Side-chain requirements of a minibinder against glutathione transferase

Target sequence: MIKLHHLNQSRSLRILWLLEELGQPYEVVSYQRDATTHLAPQSLKQVHPLGKSPVIELDGQVLAESVAITELLIERFAADTLRPAPQSAEYGKYLQWMNFAESSIMVPLLLELFVNKAGITDNEFLSGYIAKEKHNLLSYLNDELEGKSFIVSDKLTGADFMLSFDLIMLAQRGLLNDYPHIKAYADSLSNIDSYQRALQLEAQYDASK

Starting binder, 78 residues: SEAERFVRDVRAAGLDSKAELEEALLPYAGDPKFLALLAIELARRIQEGDPSERAYASRFIRALASFLLDQYGFDFSH

Backbone model:
């Protein structure tokens, strides 16, 4: 039995989408951010010492880190469909893109959004860092996605799940207008039926609170 | 500054991995002003520090961003 500890508006959406695509039975324990502060709830510390999400329970084991969770679930349930064969020429690129989001295009974006929320809007050191990193990382990804429907090959892989959260968020905020290949990719992923089912489930969990 | 002291103390304690740095940040999850000042200090060290200091600050700022995503998500309306 697979149990997902799912926090709303988090990287846990990657795993919720993967579970909908896999078609395996699973349960969700849903968590909500604090209504005032948006902080992750202290109750997550009952399942992980650092209060992280996503966390899965599988075969009596508790596992964190969305990259690791994605790889384990694919190895168990979709090794022939959601990853390239380990001996294939594509496998190295698959590993690279599985890890790219975390390594990661989100650092400058999150820092920009958070610092703006904190009211610090004119710091030269941070603004310079954000602008340079954002452009370098998004240009690199945009060039890679030219002529591609999926990041690794002609089919959906774990790497697409890992990139989805970050890129769809950027698209929703209008931050991909200069990166047309990323924008097209994010729009395409967001239209996949299993992704839309995952969004509906998250909305249902949020409404029940 | 408090942010300068924090970075120095965490480094002096030998904390270097993403998990260790995130653990050091946990007591400050409810202090967005401090976390923003910490981001500024790390960016300064990336720009002005020697190679070792830049490498450490680069790892720390990535851990900080991941921590912020875990704690706050993408909703910064408050």
């Amino acid at each position: 039995m697979i149990k997902l500890h799912h926090l709303n508006q988090s990287r846990s959406l990657r795993i919720l989408w993967l579970l909908e695509e896999l078609g395996q039975p699973y349960e969700v324990v849903s968590y909500q951010r604090d209504a005032t502060t948006h902080l992750a709830p202290q109750s997550l510390k009952q399942v992980h010492p650092l209060g992280k999400s996503p966390v899965i329970e599988l075969d009596g084991q508790v596992l964190a880190e969305s990259v690791a969770i994605t790889e384990l679930l694919i190895e168990r349930f979709a090794a022939d469909t959601l990853r390239p064969a380990p001996q294939s020429a594509e496998y190295g690129k698959y590993l690279q893109w599985m890890n790219f989001a975390e390594s990661s295009i989100m650092v400058p974006l999150l820092l920009e959004l958070f610092v703006n929320k904190a009211g610090i809007t004119d710091n030269e050191f941070l603004s310079g860092y954000i602008a340079k990193e954002k452009h370098n990382l998004l240009s690199y990804l945009n060039d890679e996605l030219e002529g591609k429907s999926f990041i690794v090959s002609d089919k959906l892989t774990g790497a697409d799940f890992m990139l989805s959260f970050d890129l769809i968020m950027l698209a929703q905020r209008g931050l991909l207008n200069d990166y047309p290949h990323i924008k097209a990719y994010a729009d395409s992923l967001s239209n996949i039926d299993s992704y839309q089912r995952a969004l509906q489930l998250e909305a249902q969990y949020d409404a029940s609170k | 500054s408090e942010a300068e002291r924090f970075v120095r103390d965490v480094r002096a304690a030998g904390l270097d991995s993403k998990a260790e740095l995130e653990e050091a940040l946990l007591p400050y999850a409810g202090d967005p002003k401090f976390l923003a000042l910490l981001a500024i200090e790390l960016a300064r060290r990336i720009q002005e520090g020697d190679p070792s200091e830049r490498a450490y600050a680069s790892r720390f700022i990535r851990a900080l961003a991941s921590f912020l995503l875990d704690q706050y998500g993408f909703d910064f309306s408050h």

The site on glutathione transferase combined a hydrophobic helical surface (M106, V107, L110, L111, F114, F125, L126, Y129, F165, M169) with a more polar region (R11, R33, H38, K52). The binder met it with helices 2, 3 and 4 and its C-terminal loop. All structures and outcomes here are computed, and no affinity was measured. Each variant was built on the best design so far and compared with it. Substituted positions belong to the binder, and the residues they contact belong to the target.

1. The first variant was E23R/D75N. E23 in helix 2 had rested on target L50, and D75 in the terminal loop on H38. It was a better predicted binder, and both substitutions were carried forward. R23 stayed on L50, while N75 added a hydrogen bond to H38. That bond or the removal of two negative charges may have helped.

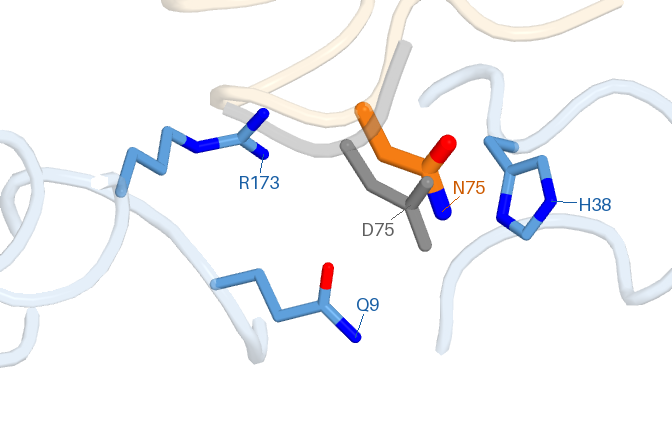
D75N beside target Q9, H38 and R173, with the old side chain gray, the new one orange and target residues blue. Throughout, dashed lines are the polar contacts of just the one model drawn; some don't hold up in repeat predictions, and the text doesn't count them.

2. In I61L/D70W, both sites lay in helix 4. I61 had contacted target L111 and Y129, and D70 had formed a salt bridge with R11 and a backbone hydrogen bond to R33. The result was a large predicted loss. L61 kept its partners and added V107, but W70 gave up both polar interactions to lie against L50, G51 and K52. Losing a carboxylate among basic residues was the likelier cause.

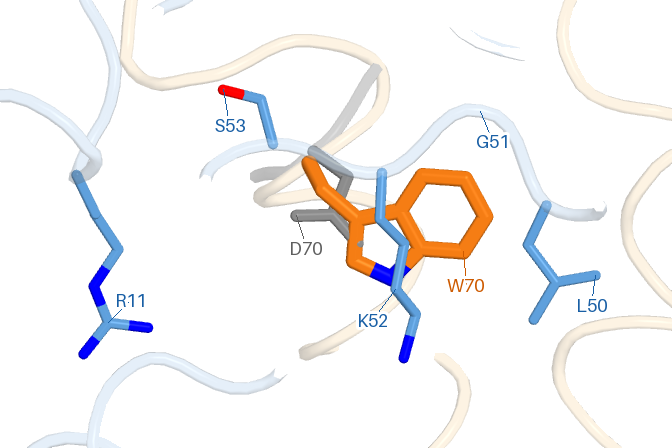
D70W with target R11, L50, G51 and K52.

3. K18R/I46V/F74L altered a lysine near the like charges of target R11 and K52, an isoleucine on Y129, and a loop phenylalanine against L110, F165, D166 and M169. Predicted binding was weaker. R18 only grazed E102, and V46 remained on Y129. L74 reached M106 but lost L110 and D166, suggesting that leucine filled this pocket less well.

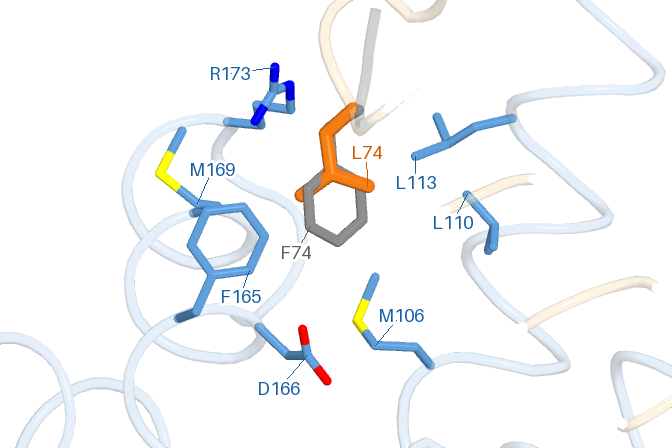
F74L among target M106, L110, F165, D166 and M169.

4. Next came E48T/I61R/Y72R. E48 had touched target F125, I61 had touched L111 and Y129, and Y72 had lain against L39 and F114. This was a much poorer predicted binder, with no reliable pose from which to read contacts. Placing two arginines against hydrophobic surfaces was plausibly costly.

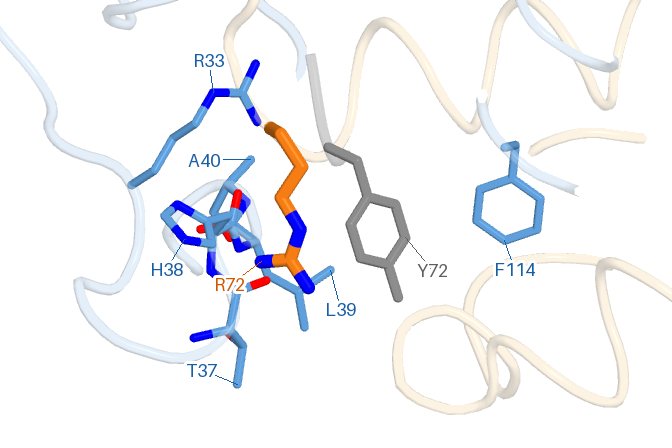
Y72R, overlaid on the earlier design's pose, near target H38, L39 and F114.

5. L26I/I61F changed the helix 2 leucine on target L50 and the isoleucine on L111 and Y129. A predicted loss followed. Both new residues kept the same partners, so the contacts offered little explanation, although an aromatic ring may have been too bulky at position 61.

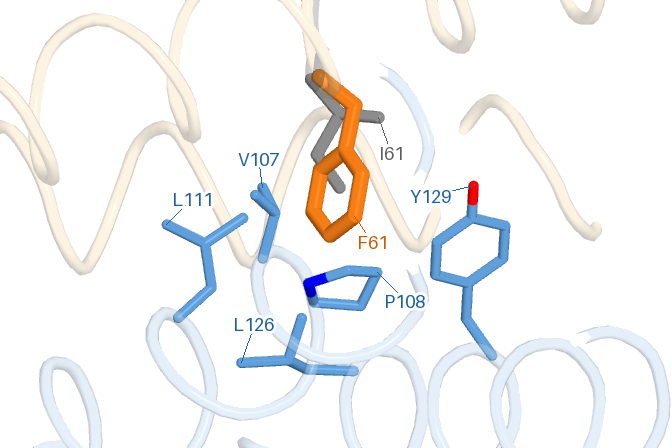
I61F near target V107, L111 and Y129.

6. In P32H/L37F/L68Q, the original P32 had rested on target F114, L37 had grazed I120, and L68 had contacted L110 and F114. Predicted binding was much weaker, and the binder could not be placed with confidence. Polar replacements at two contacts with F114 may have disrupted the hydrophobic packing.

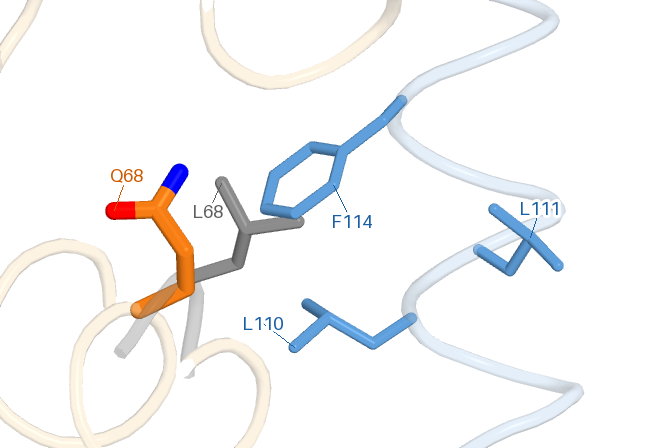
L68Q beside target L110, L111 and F114.

7. I40A/R62H/S77H spanned helix 3, helix 4 and the loop. I40 had contacted target I120, N123 and L126; R62 had touched V107 and hydrogen-bonded to the S103 backbone; S77 had brushed H38 and K117. The variant brought a predicted gain and became the best design so far. H62 bonded to the E102 backbone and lay against M106 and V107, while H77 settled on H38. Binder A40 lost I120, but binder A36 picked it up. Smaller residues at 40 and 62 perhaps let the helices seat more closely.

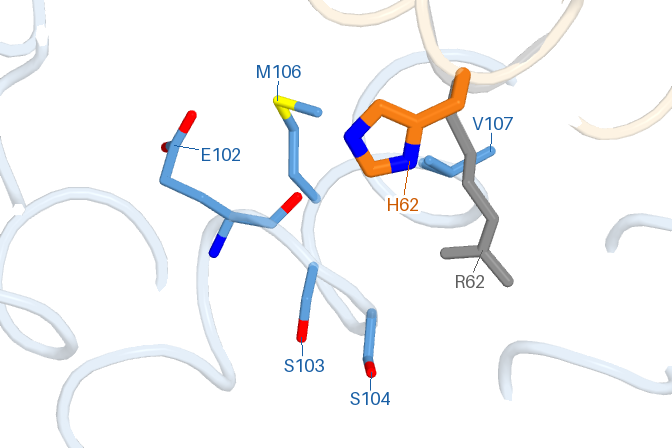
R62H with target E102, S103, M106 and V107.

8. E22W/A36T/F76Y replaced a glutamate paired with target K52, an alanine on F114 and I120, and a phenylalanine against L110, L113, F114 and K117. It proved a poorer predicted binder. W22 lay on L50 and K52 without a salt bridge, T36 exchanged F114 for V115, and Y76 left all four partners for M169. The added hydroxyl may have been unsuited to the original hydrophobic site.

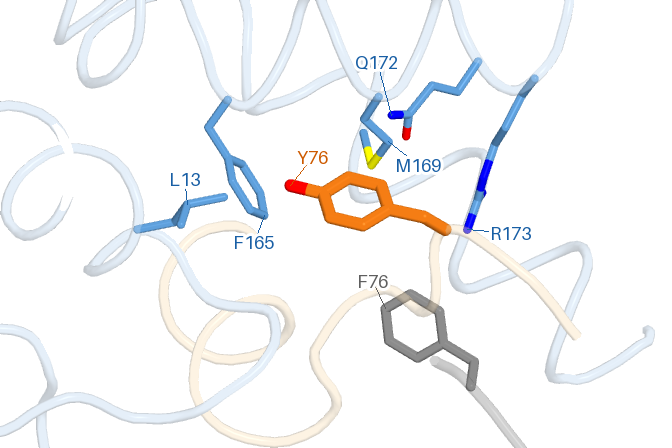
F76Y, with the earlier binder overlaid on the new pose, near target F165, M169 and R173.

9. In A43V/E48K/I61V, A43 had faced target F125, L126 and Y129, E48 had touched F125, and I61 had contacted L111 and Y129. Predicted binding was stronger, and all three substitutions were retained. V43 and K48 kept the same partners, whereas V61 lay on V107 and L111, and binder Q47 gained Y129. Adding bulk at 43 while trimming 61 may have improved the fit, though neither change was tested alone.

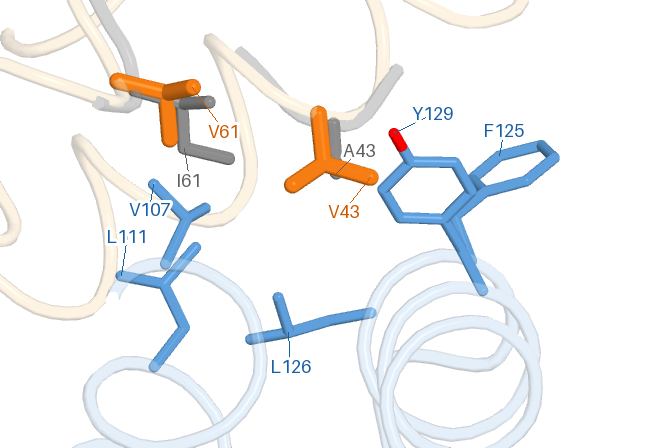
A43V and I61V against target V107, L111, F125, L126 and Y129.

10. A19I/P32E/A57G changed an alanine at the edge of target L50, the proline on F114, and a helix 4 alanine with no stable contact. Predicted binding was essentially unchanged, and the variant was not kept. I19 rested on L50, and E32 retained F114 while forming a salt bridge with K117. These peripheral additions apparently counted for little or were offset elsewhere.

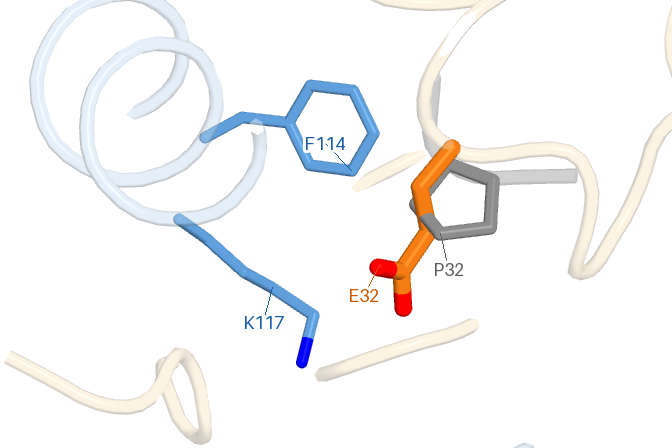
P32E with target F114 and K117.

11. A19I/A57G/S58D repeated the two alanine substitutions and added one at a helix 4 serine that also lacked a stable partner. The predicted outcome was level with the best design so far, which stayed in place. I19 again reached target L50, while G57 and D58 made no lasting contact, consistent with positions outside the core interface.

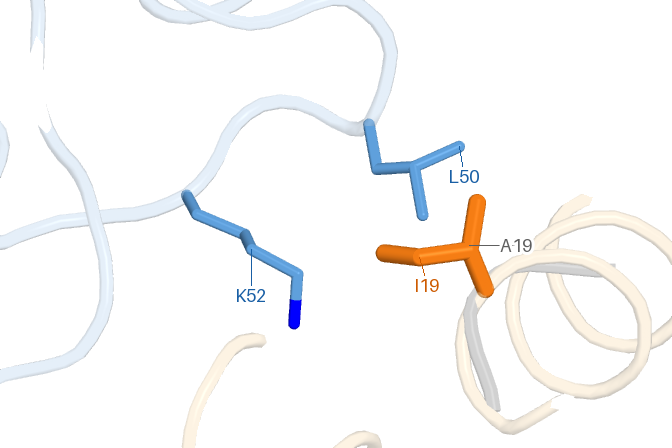
A19I near target L50 and K52.

12. In A36G/Q71M/H78N, A36 had sat on target F114 and I120, Q71 had made backbone hydrogen bonds with R33 and A40, and H78 had touched K117 and bonded to its backbone. The predicted loss was large. M71 preserved both bonds, but G36 only skimmed the surface and N78 lost its hold on K117. Those two losses seemed the more probable cause.

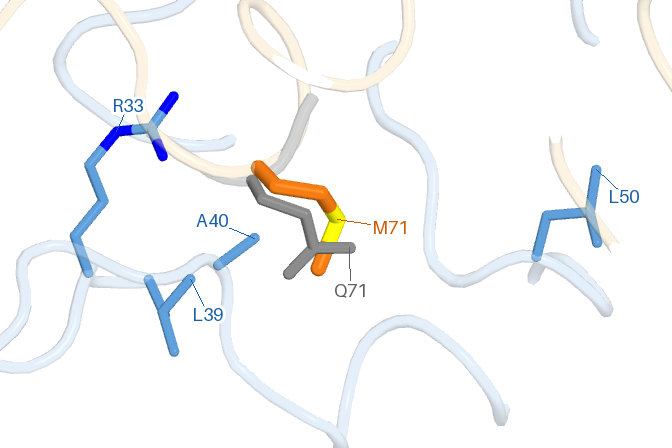
Q71M beside target R33, L39 and A40.

13. K18D/I46T/L69A involved the lysine near target K52, the isoleucine on Y129, and a helix 4 leucine against R11, M106 and L110. Predicted binding was far weaker. D18 found no stable partner, T46 scarcely reached Y129, and A69 lost M106; binder V61 also left V107 and L111. Shrinking two hydrophobic side chains probably loosened the interface, outweighing any relief of charge repulsion.

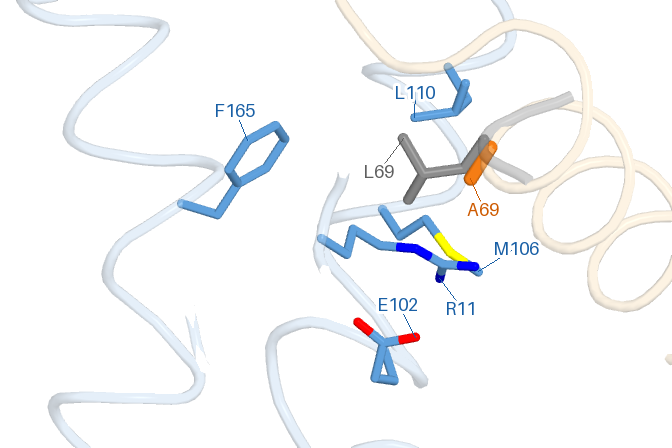
L69A among target R11, M106, L110 and F165.

14. P32E/S58D combined the changes to the proline on target F114 and the non-contacting serine. This was a poorer predicted binder, although each substitution had appeared in a neutral variant. E32 touched F114 without bridging to K117, and binder H62 and S66 lost M106. The contacts did not clearly explain why this pairing differed.

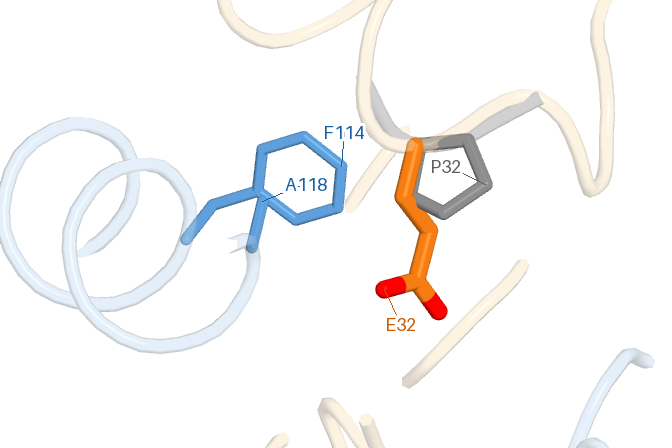
P32E near target F114 and A118.

15. In E22Y/A36D/F74L, E22 had paired with target K52, and A36 had rested on F114 and I120. F74 had contacted L109, L110, L113, F165, D166 and M169. A large predicted loss resulted. Y22 could not form the salt bridge, and D36 put a charge against F114, A118 and I120. L74 kept only F165, M169 and the backbone hydrogen bond to R173. Any of the three could have contributed.

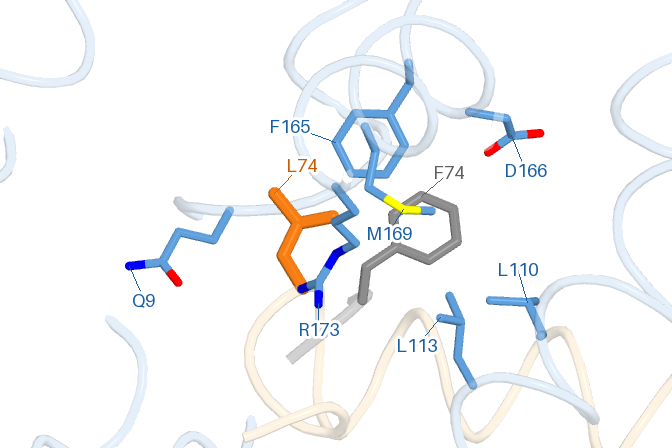
F74L with target L110, L113, F165, M169 and R173.

16. R23N/A29V/F74L changed the arginine on target L50, a loop alanine just reaching L39, and the same extensively packed phenylalanine. It was a far poorer predicted binder. N23 stayed on L50 and V29 rested on L39, but L74 again lost L109, L110, L113 and D166. Although never isolated, F74L accompanied a predicted loss in all three variants carrying it, suggesting that the pocket favored the larger ring.

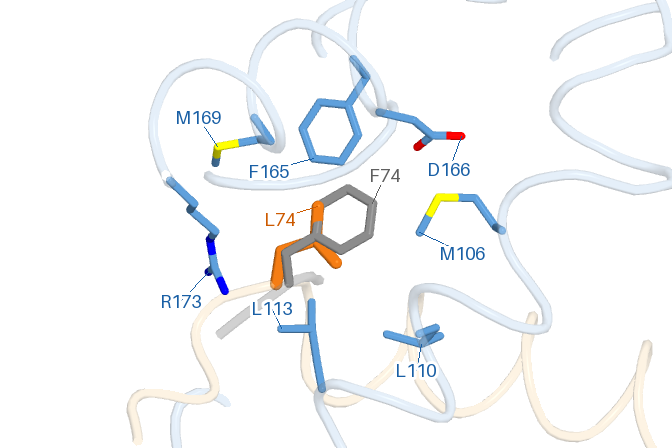
F74L surrounded by target M106, L110, L113, F165 and M169.

The best design overall was variant 9, carrying E23R/I40A/A43V/E48K/I61V/R62H/D75N/S77H. It was a much better predicted binder than the starting design, and its interface was modelled with confidence.

Final sequence: SEAERFVRDVRAAGLDSKAELERALLPYAGDPKFLALLAAELVRRIQKGDPSERAYASRFVHALASFLLDQYGFNFHH

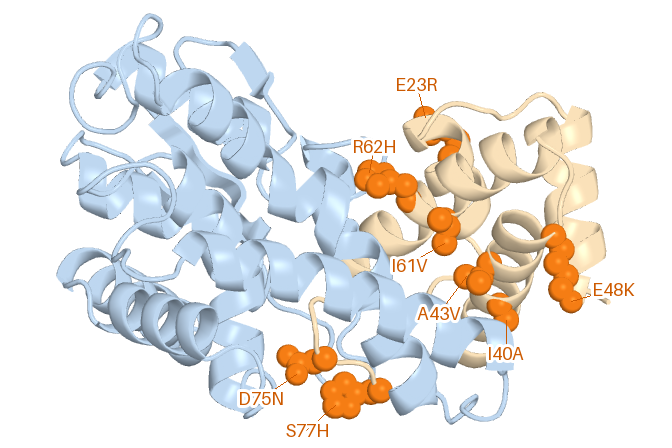
The final complex, with the target pale blue, the binder pale orange and side chains differing from the start as orange spheres.

The predictions favored a closely fitted hydrophobic interface, although every preference was inferred from combined substitutions. In the binder's loop, they favored phenylalanine at 74 for the pocket around target L110, F165 and M169, and at 76 against L113 and F114. In helix 4, they favored valine at 61 and leucines at 68 and 69, covering target M106, V107, L110, L111 and F114. In helix 3, they favored alanine at 36 against target F114 and I120, with V43 and I46 on Y129.

Among polar contacts, the predictions favored binder carboxylates at 22 and 70 facing target K52 and R11, with binder H62, N75 and H78 supplying hydrogen bonds. They weighed against aromatic replacements for those carboxylates, smaller side chains at 46, 69 and 74, a bulkier residue at 61, and added polarity at the hydrophobic contacts 36, 61, 68 and 76. Extra packing on target L50 brought no evident predicted benefit.